Student: What is the target, and where does the binder sit on it?

Tutor: It is 8-oxo-dGTP diphosphatase from Microbacterium. The site combines a helical stretch, bearing both charged and hydrophobic side chains, with neighbouring loops.

Student: Here is the target sequence: MPLPEVCVVFVMRTGADGLEVLLGDRLTGAGRGRIVGAGSALQRGETARDAAVRGLLEEVGVGVAASDLREAGVVERHFPTRRTLSEHATVFVCRRFTGVPAASATLAPRWFPLGEIPYGRMRADTVRWLPGVLRGGSVDARFTFGADLSTVVLEAS

And here is the starting design, a 65-residue minibinder: SSSSEDRRAELREEYAHLREVKRDAQRALRRAEANGAPEKIIALYKRFIIQVEEEMREVEEQLRQ

Modelled complex:
């Protein structure tokens, strides 16, 4: 049975002190209260790439060209005790964008230097793959969470 | 000069990029309209497209100089 599909997009820029990534406080839905990248669930007939363009615009008010999205791979998150939270996430990185990030009803974005990413505020799998992805690498990983919905109890690649 | 040619090349590349951003936003707008998205979302797309068009006009003006 296929998992619900989402995308996540990590927009990057070069700041005064090095590279920064756009993350934000999730304000609604599953993951409320966590720090996440911008993203969206895929709509019917929508590619993950098109969903990434749409999600950035709707959530943070920035536009990107679909051709500037680097597809960095896939992360699956499995929650056996709460299966509605399980997801198949296509991961994108983008270093070109237009517009100024702004809060929406769903996300309050901020720029984080790569060395200051608050992994303790993110889902526990993220620290295992995001650093490599932000340095140009890829991800193809599957994580299973325990009954607390927070602890990674199994990882497969 | 090489410096002037470099600047003009950068402006042309910026224009091409903005055109792609605009096209992708227009596609998103068409999908949103077809799906009956809330008027707030439709307005967000329209305002963004207008902003991109303004940026494109500014780049065009610089290219004429």
């Amino acid at each position: 049975m296929p998992l619900p599909e989402v995308c996540v997009v990590f927009v990057m820029r070069t700041g005064a002190d090095g590279l920064e990534v756009l993350l934000g406080d999730r304000l609604t839905g599953a993951g409320r209260g966590r720090i996440v990248g911008a993203g969206s669930a895929l709509q019917r007939g929508e590619t993950a790439r098109d969903a990434a363009v749409r999600g950035l615009l709707e959530e943070v008010g920035v536009g990107v060209a679909a051709s500037d999205l680097r597809e960095a791979g896939v992360v699956e998150r499995h929650f056996p005790t709460r299966r509605t939270l399980s997801e198949h996430a296509t991961v994108f990185v983008c270093r070109r964008f237009t517009g100024v990030p702004a809060a929406s009803a769903t996300l309050a974005p901020r720029w984080f230097p790569l060395g200051e990413i608050p992994y303790g505020r993110m889902r526990a799998d993220t620290v295992r793959w995001l650093p490599g992805v932000l340095r140009g690498g890829s991800v193809d990983a599957r994580f299973t969470f325990g009954a607390d919905l927070s602890t990674v109890v199994l990882e497969a690649s | 000069s090489s410096s002037s040619e470099d600047r003009r090349a950068e402006l042309r590349e910026e224009y091409a990029h903005l055109r792609e951003v605009k096209r992708d936003a227009q596609r998103a707008l068409r999908r949103a309209e077809a799906n009956g998205a809330p008027e707030k979302i439709i307005a967000l797309y329209k305002r963004f497209i207008i902003q991109v068009e303004e940026e494109m006009r500014e780049v065009e003006e610089q290219l004429r100089q």

Tutor: Two binder helices face the site. All structures and binding effects here are computed, not measured. Each design is compared with the working design, the best one so far.

Student: Is the binder improved by aspartate 24 to leucine with glutamine 51 to isoleucine?

Tutor: It appears not; predicted binding is far worse, with no reliable pose. The binder's Asp24 hydrogen-bonds to the backbone of target Ala66, which a leucine side chain cannot do. Binder Gln51 has no steady contact, so I suspect position 24, though the mutations are not separated.

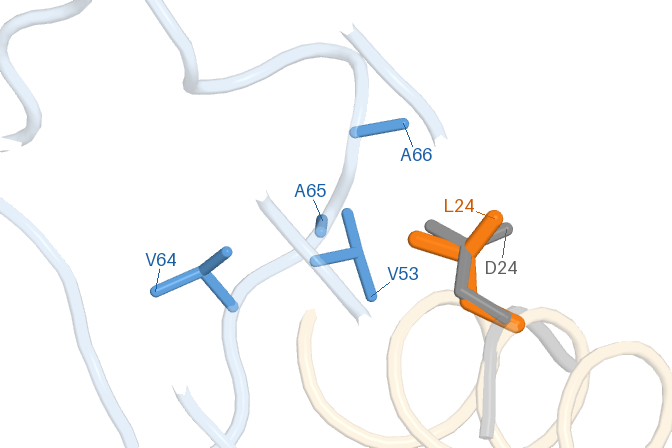
Aspartate 24 to leucine, overlaid on the earlier pose near target Ala65 and Ala66, with the old side chain gray, the new one orange and target residues blue. Throughout, dashed lines are the polar contacts of just the one model drawn; the text follows the consensus of the predictions, so the two can differ.

Student: Does valine 21 to glutamine with phenylalanine 48 to serine bind more tightly or more loosely?

Tutor: Far more loosely, by prediction, and its placement is uncertain. Val21 on the binder's first helix rests against target Gly63, Val64 and Ala65, while Phe48 on the second covers target Leu57 and Gly63. Making both polar probably strips away much of the hydrophobic contact.

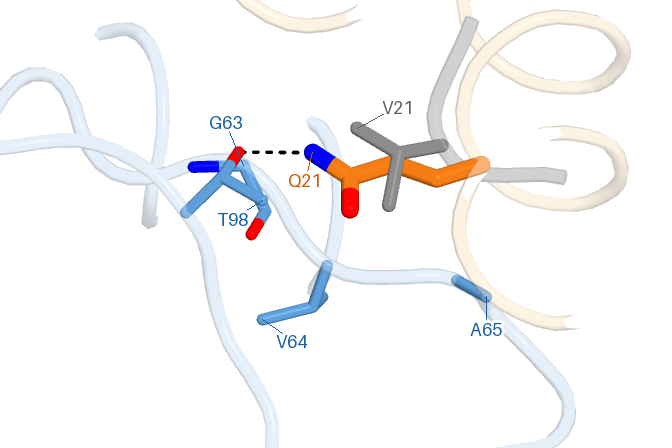
Valine 21 to glutamine beside target Gly63, Val64, Ala65 and Thr98.

Student: Does phenylalanine 48 to tyrosine alone bring about stronger binding?

Tutor: No, computed binding weakens sharply, and no dependable pose emerges. Tyrosine adds only a hydroxyl, so I infer that the space by target Leu57 and Gly63 has no room or bonding partner for it.

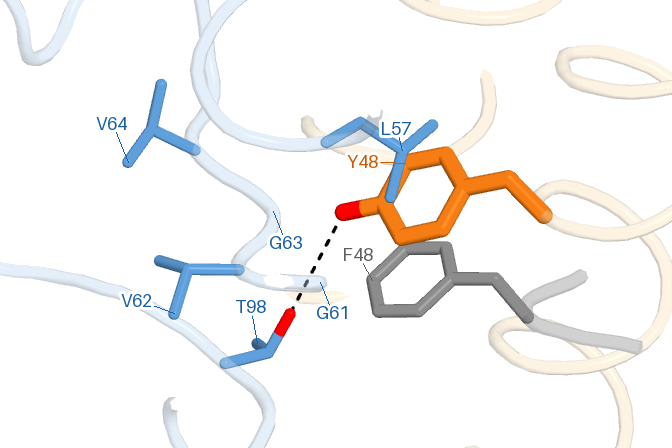
Phenylalanine 48 to tyrosine near target Leu57, Val62 and Gly63.

Student: Would glutamate 20 to tyrosine with leucine 44 to phenylalanine bind less well?

Tutor: Yes, far less well in the prediction, without a trustworthy pose. Binder Glu20 touches target Ala65 and hydrogen-bonds to Ser67, and binder Leu44 lies against target Leu57. Either new ring might crowd the interface.

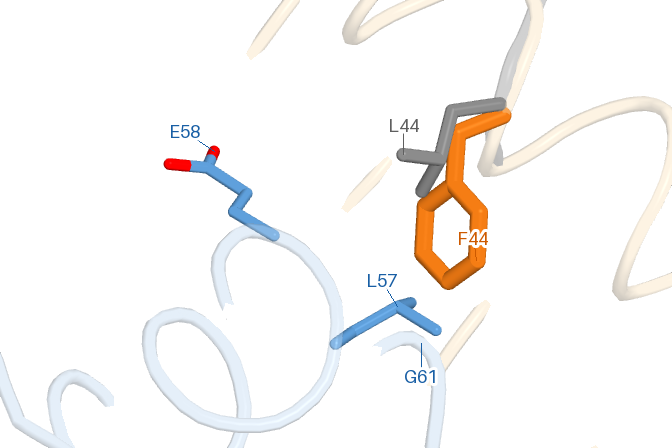
Leucine 44 to phenylalanine, overlaid on the earlier pose near target Leu57 and Glu58.

Student: With aspartate 24 to serine and arginine 27 to lysine, does the binder hold more tightly?

Tutor: Yes, it is predicted to, and this becomes the working design. Binder Ser24 keeps the backbone bond to target Ala66 with a smaller, neutral side chain. Where Arg27 only grazes target Asp50, Lys27 lies against it and forms a salt bridge. Binder Arg31 also gains a bond to the backbone of target Arg44, while binder Glu20 loses its bond to Ser67. Either mutation could contribute.

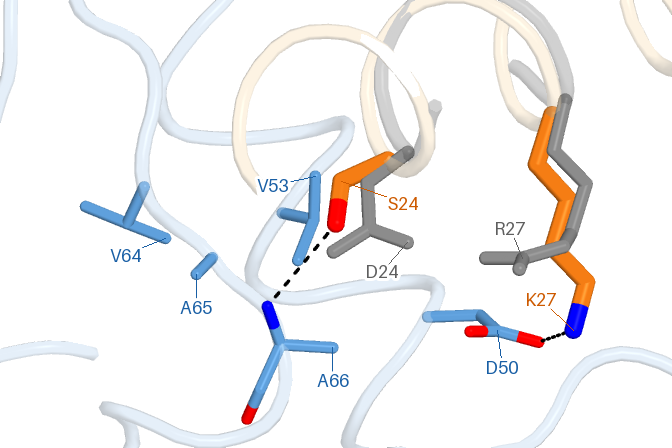
Aspartate 24 to serine and arginine 27 to lysine near target Asp50 and Ala66.

Student: Suppose alanine 25 to tyrosine and tyrosine 45 to aspartate are present. Is it a poorer binder?

Tutor: Yes, a far poorer one in the model, with no settled pose. Binder Tyr45 covers target Leu57 and Glu58 and hydrogen-bonds to the latter; aspartate would instead offer Glu58 a like charge. Binder Ala25 just brushes Leu57, and a ring there may not fit.

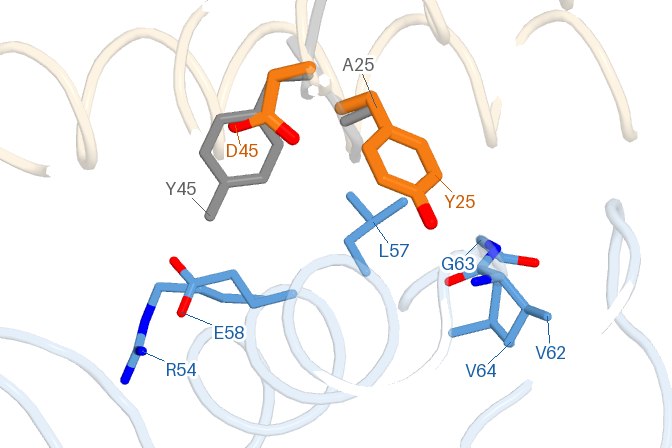
Alanine 25 to tyrosine and tyrosine 45 to aspartate, overlaid on the earlier pose near target Leu57 and Glu58.

Student: Is the binder improved by valine 21 to aspartate?

Tutor: It appears not; predicted binding is far worse and the pose is unreliable. Burying a carboxylate against the target's uncharged Gly63, Val64 and Ala65 is probably costly, since it must shed water. That fits the earlier result involving glutamine here.

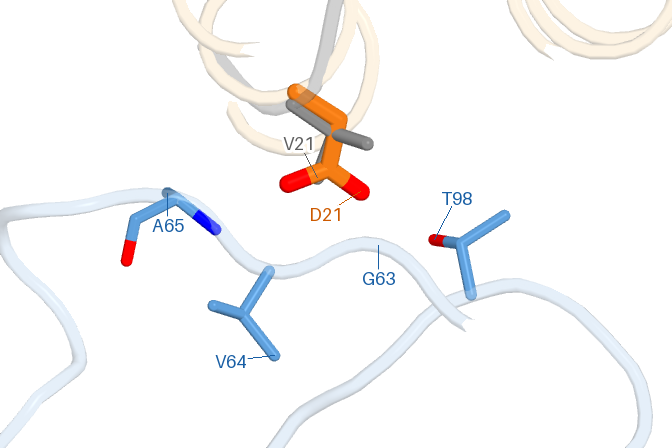
Valine 21 to aspartate, overlaid on the earlier pose near target Gly63, Val64 and Ala65.

Student: Is binding tighter or looser with alanine 25 to phenylalanine?

Tutor: Looser, the model says. The ring reaches target Val53, Leu57 and Gly63, far beyond alanine's reach. But binder Val21 loses target Gly63 and Val64, and binder Lys27 no longer lies against Asp50. Despite small gains elsewhere, the bulk seems to displace useful contacts.

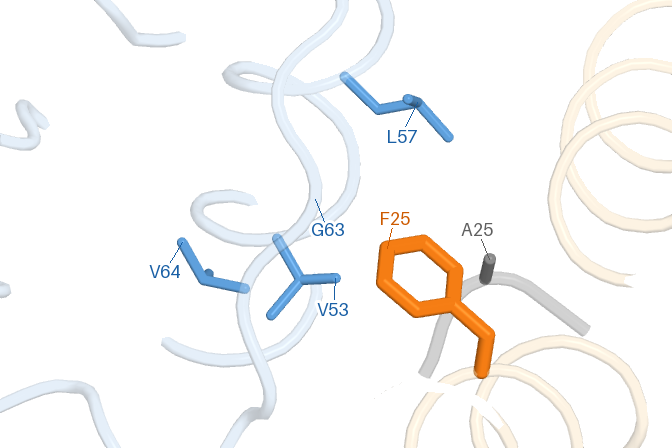
Alanine 25 to phenylalanine among target Val53, Leu57, Gly63 and Val64.

Student: Does phenylalanine 48 to tyrosine with glutamate 55 to tyrosine strengthen binding?

Tutor: No, predicted binding drops steeply, leaving no credible pose. Binder Phe48 now nestles among target Leu57, Val62, Gly63 and Thr98, whereas binder Glu55 scarcely meets Thr98. Tyr48 alone has a similar effect earlier, so it could account for this.

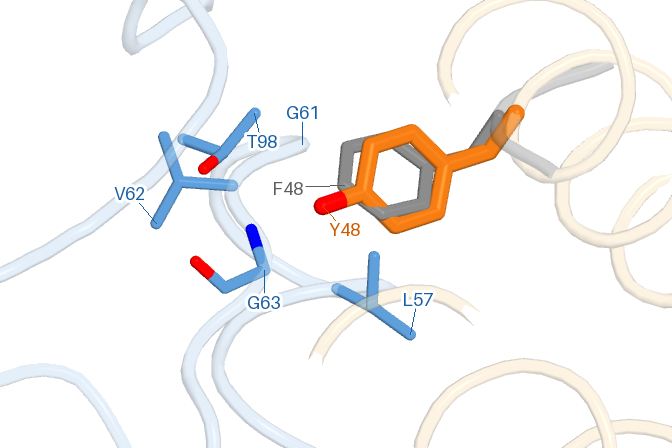
Phenylalanine 48 to tyrosine, overlaid on the earlier pose near target Leu57, Gly63 and Thr98.

Student: Would glutamate 20 to arginine bind less well?

Tutor: No, it is expected to bind better, and it becomes the working design. The contacts do not explain why. Glu20 only skims target Ala65, and Arg20 brings a like charge close to target Arg96. Binder His17 also loses a bond to target Asp68, and binder Phe48 loses Val62.

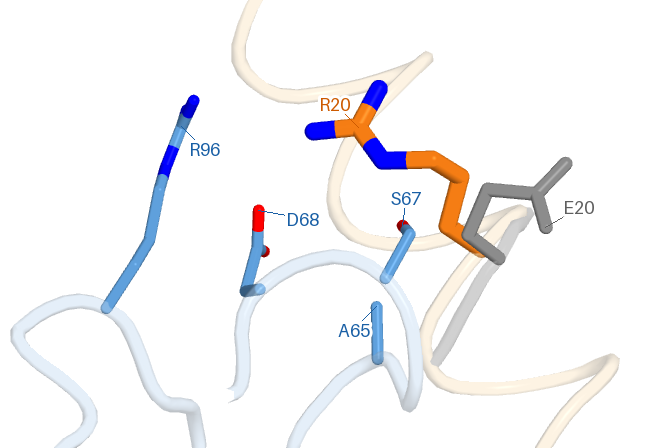
Glutamate 20 to arginine near target Ser67, Asp68 and Arg96.

Student: Does the serine 24 to asparagine variant bind more tightly?

Tutor: No; computed binding is weaker. Both side chains bond to the backbone of target Ala66. Binder His17 gains bonds to target Asp68 and Thr98, but binder Val21 loses Thr98. The larger asparagine may shift the helix, suggesting that size matters here.

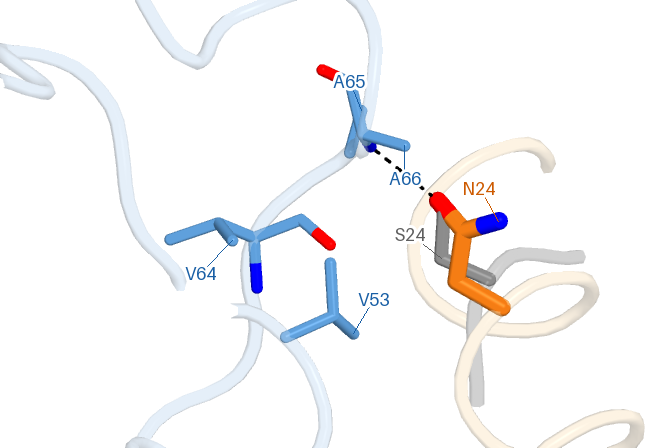
Serine 24 to asparagine beside target Ala65 and Ala66.

Student: Suppose arginine 31 to phenylalanine is present. Is the binder poorer?

Tutor: No, it is predicted to be about as good, so Arg31 stays. The ring keeps arginine's contact with target Glu46 and adds Gln43, while binder Asn35 loses its hydrogen bond to Gln43. The gain and loss may cancel.

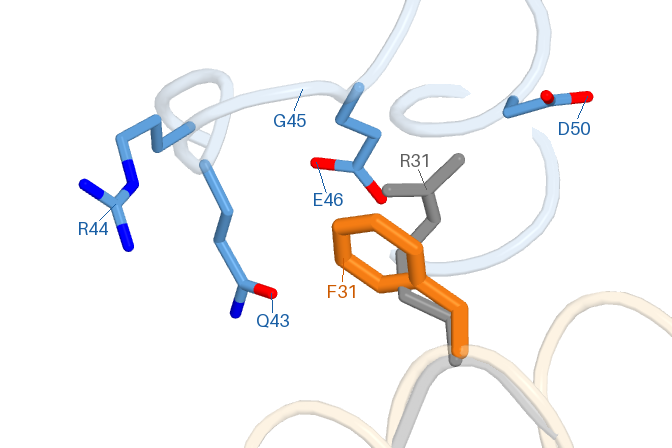
Arginine 31 to phenylalanine near target Gln43 and Glu46.

Student: Is it improved by arginine 31 to asparagine with tyrosine 45 to aspartate?

Tutor: It appears not; modelled binding is far worse, with no convincing pose. The shorter Asn31 may miss target Glu46, but position 31 tolerates phenylalanine. I suspect Asp45, which again removes the ring from target Leu57 and puts an acid by Glu58, though it is not tested alone.

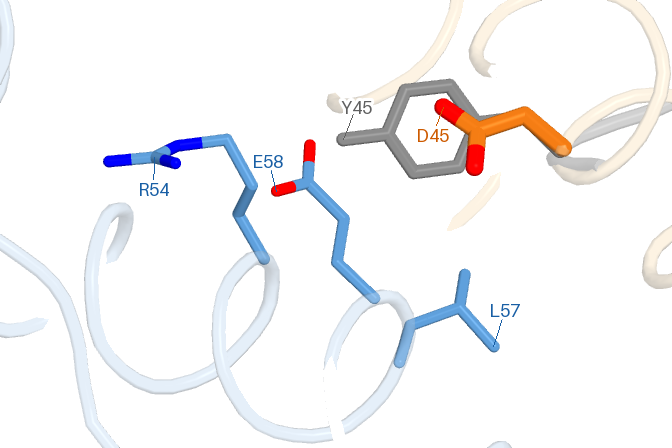
Tyrosine 45 to aspartate, overlaid on the earlier pose near target Arg54, Leu57 and Glu58.

Student: Does alanine 28 to leucine with phenylalanine 48 to histidine bind more tightly or more loosely?

Tutor: More tightly, by prediction, so both mutations enter the working design. Binder Ala28 has no steady contact, whereas Leu28 reaches target Val53 and Arg54, whose long side chain offers a nonpolar stem. Binder His48 keeps target Leu57 but gives up Gly63. Binder Leu44 moves from Leu57 to Glu58, and binder Asn35 loses its bond to Gln43. The added packing is a plausible cause, but neither mutation is isolated.

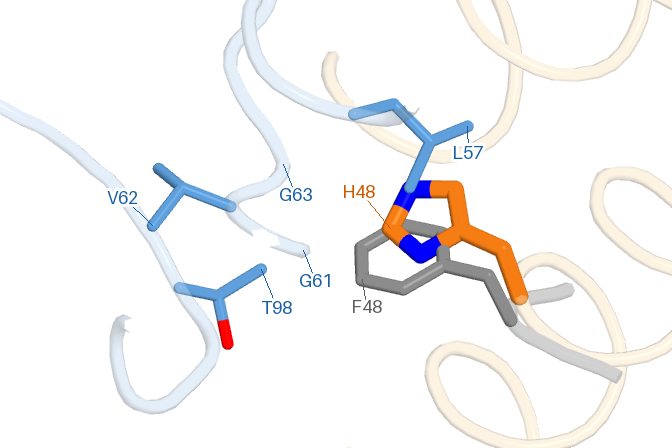
Phenylalanine 48 to histidine near target Leu57, Gly63 and Thr98.

Student: Does reverting lysine 27 to arginine bring stronger binding?

Tutor: No; predicted binding roughly matches the working design, which keeps Lys27. Arginine also forms a salt bridge with target Asp50, though with less packing, and binder Glu13 loses its bridge to target Arg96. Either positive side chain seems to serve here.

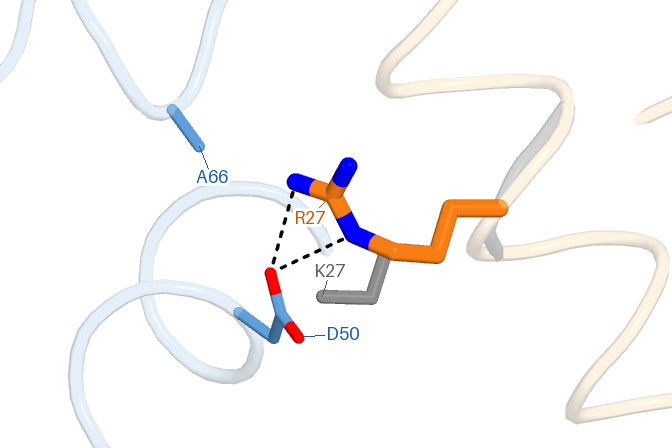
Lysine 27 to arginine near target Asp50 and Ala66.

Student: Would arginine 20 to glutamine with histidine 48 to serine bind less well?

Tutor: Yes, far less well in the model. In the working design, binder Arg20 now forms a salt bridge with target Asp68; neutral Gln20 merely grazes Ala65 and Ser67. Binder Ser48 still touches target Leu57, but offers less surface. Binder Glu55 loses its bond to target Thr98, while binder His17 regains one to Asp68. Both mutations may hurt.

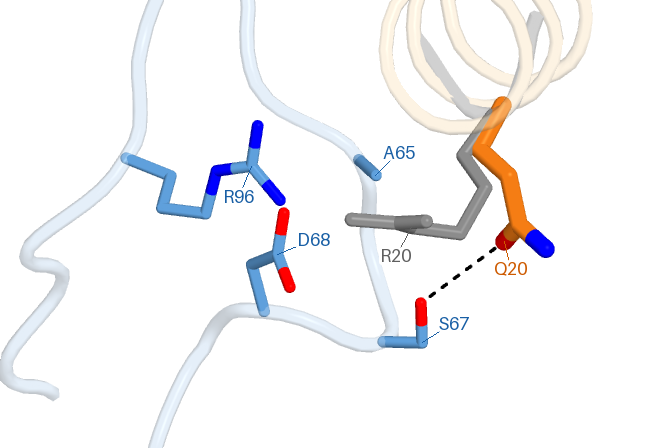
Arginine 20 to glutamine near target Ala65, Ser67, Asp68 and Arg96.

Student: With arginine 31 to lysine and glutamate 55 to aspartate, is binding tighter?

Tutor: No, computed binding is essentially unchanged, and neither is kept. Binder Arg31 touches target Glu46 and bonds to the backbone of Arg44, whereas Lys31 only brushes Asp50. The shorter Asp55 loses the bond to target Thr98, and binder Lys27 loses its packing against Asp50. These contacts appear dispensable.

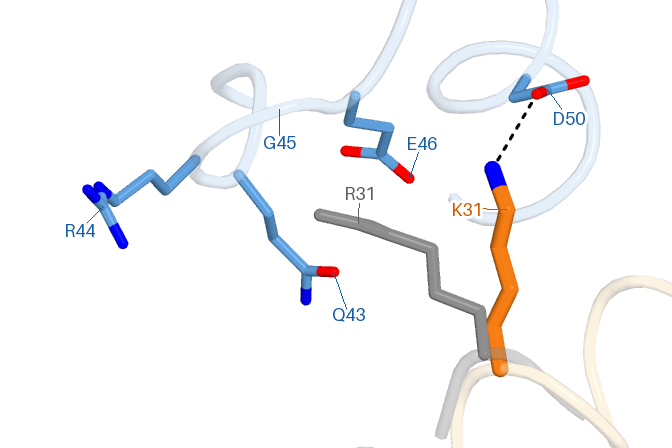
Arginine 31 to lysine near target Arg44, Glu46 and Asp50.

Student: Suppose histidine 17 to leucine is present. Does the binder become poorer?

Tutor: No, it is expected to be about as good, and His17 stays. Both side chains rest against target Arg96 and Phe97, so filling the space may matter more than polarity. Binder Glu13 again loses its bridge to Arg96 at no evident cost.

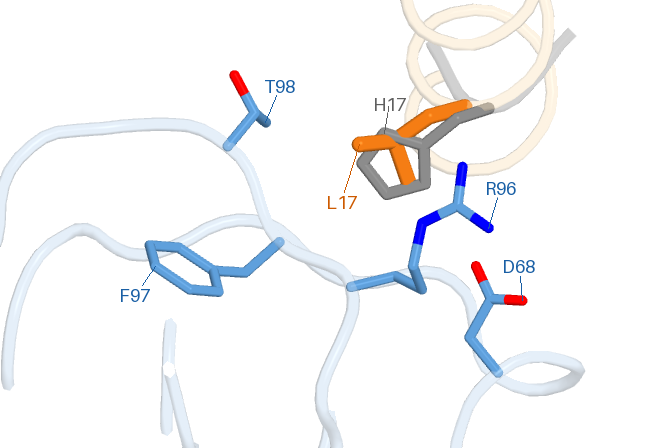
Histidine 17 to leucine beside target Arg96 and Phe97.

Student: Is the binder improved by glutamate 14 to glutamine with arginine 20 to tyrosine?

Tutor: It appears not; predicted binding worsens. Binder position 14 hardly reaches target Arg96 either way. Tyr20 gives up the salt bridge to target Asp68 and only skims Ala65, which is the likelier cause.

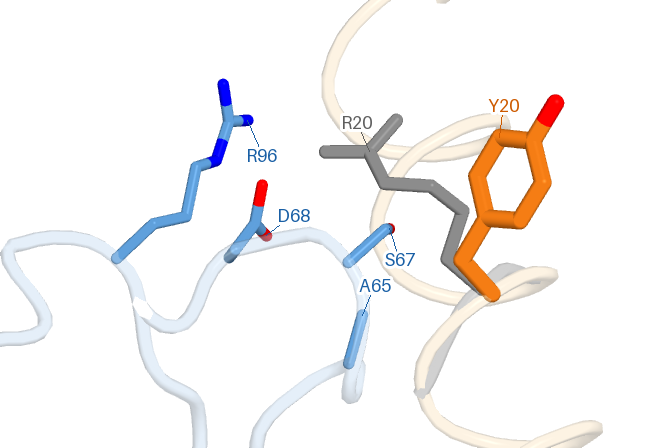
Arginine 20 to tyrosine near target Ala65, Asp68 and Arg96.

Student: Which design is best overall?

Tutor: The one carrying Arg20, Ser24, Lys27, Leu28 and His48. It is predicted to bind far better than the start, with a confidently modelled interface. Its sequence is: SSSSEDRRAELREEYAHLRRVKRSAQKLLRRAEANGAPEKIIALYKRHIIQVEEEMREVEEQLRQ

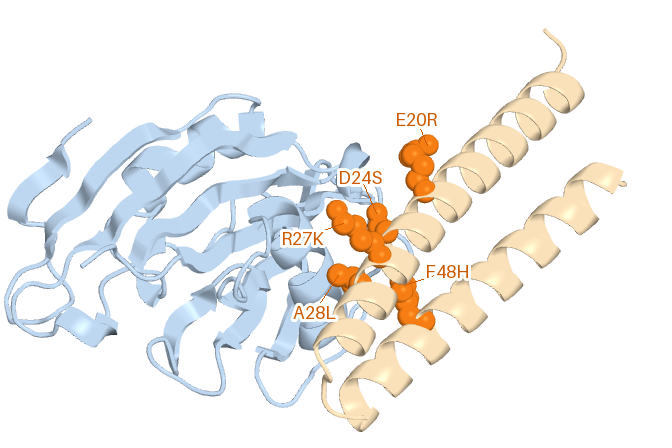
The whole final complex, with the target pale blue, the binder pale orange and side chains that differ from the start as orange spheres.

Student: What does this target want from a binder?

Tutor: The predictions favor a hydrophobic centre flanked by polar contacts. On the binder's first helix, that means valine at 21 against target Gly63 and Val64, and a small hydrogen-bonding residue at 24 for the Ala66 backbone. They favor arginine at 20 near target Asp68, and lysine or arginine at 27 for Asp50. On the second helix, Tyr45 covers target Leu57 and Glu58, while position 48 suits phenylalanine, or histidine in the company of Leu28, which reaches target Val53 and Arg54. Binder positions 17 and 31 look more forgiving.

The predictions disfavor aspartate at binder position 21, asparagine at 24, a bulky ring at 25 and tyrosine at 48. From paired mutations only, they also caution against leucine at 24, aspartate at 45, serine at 48 and giving up the positive charge at 20.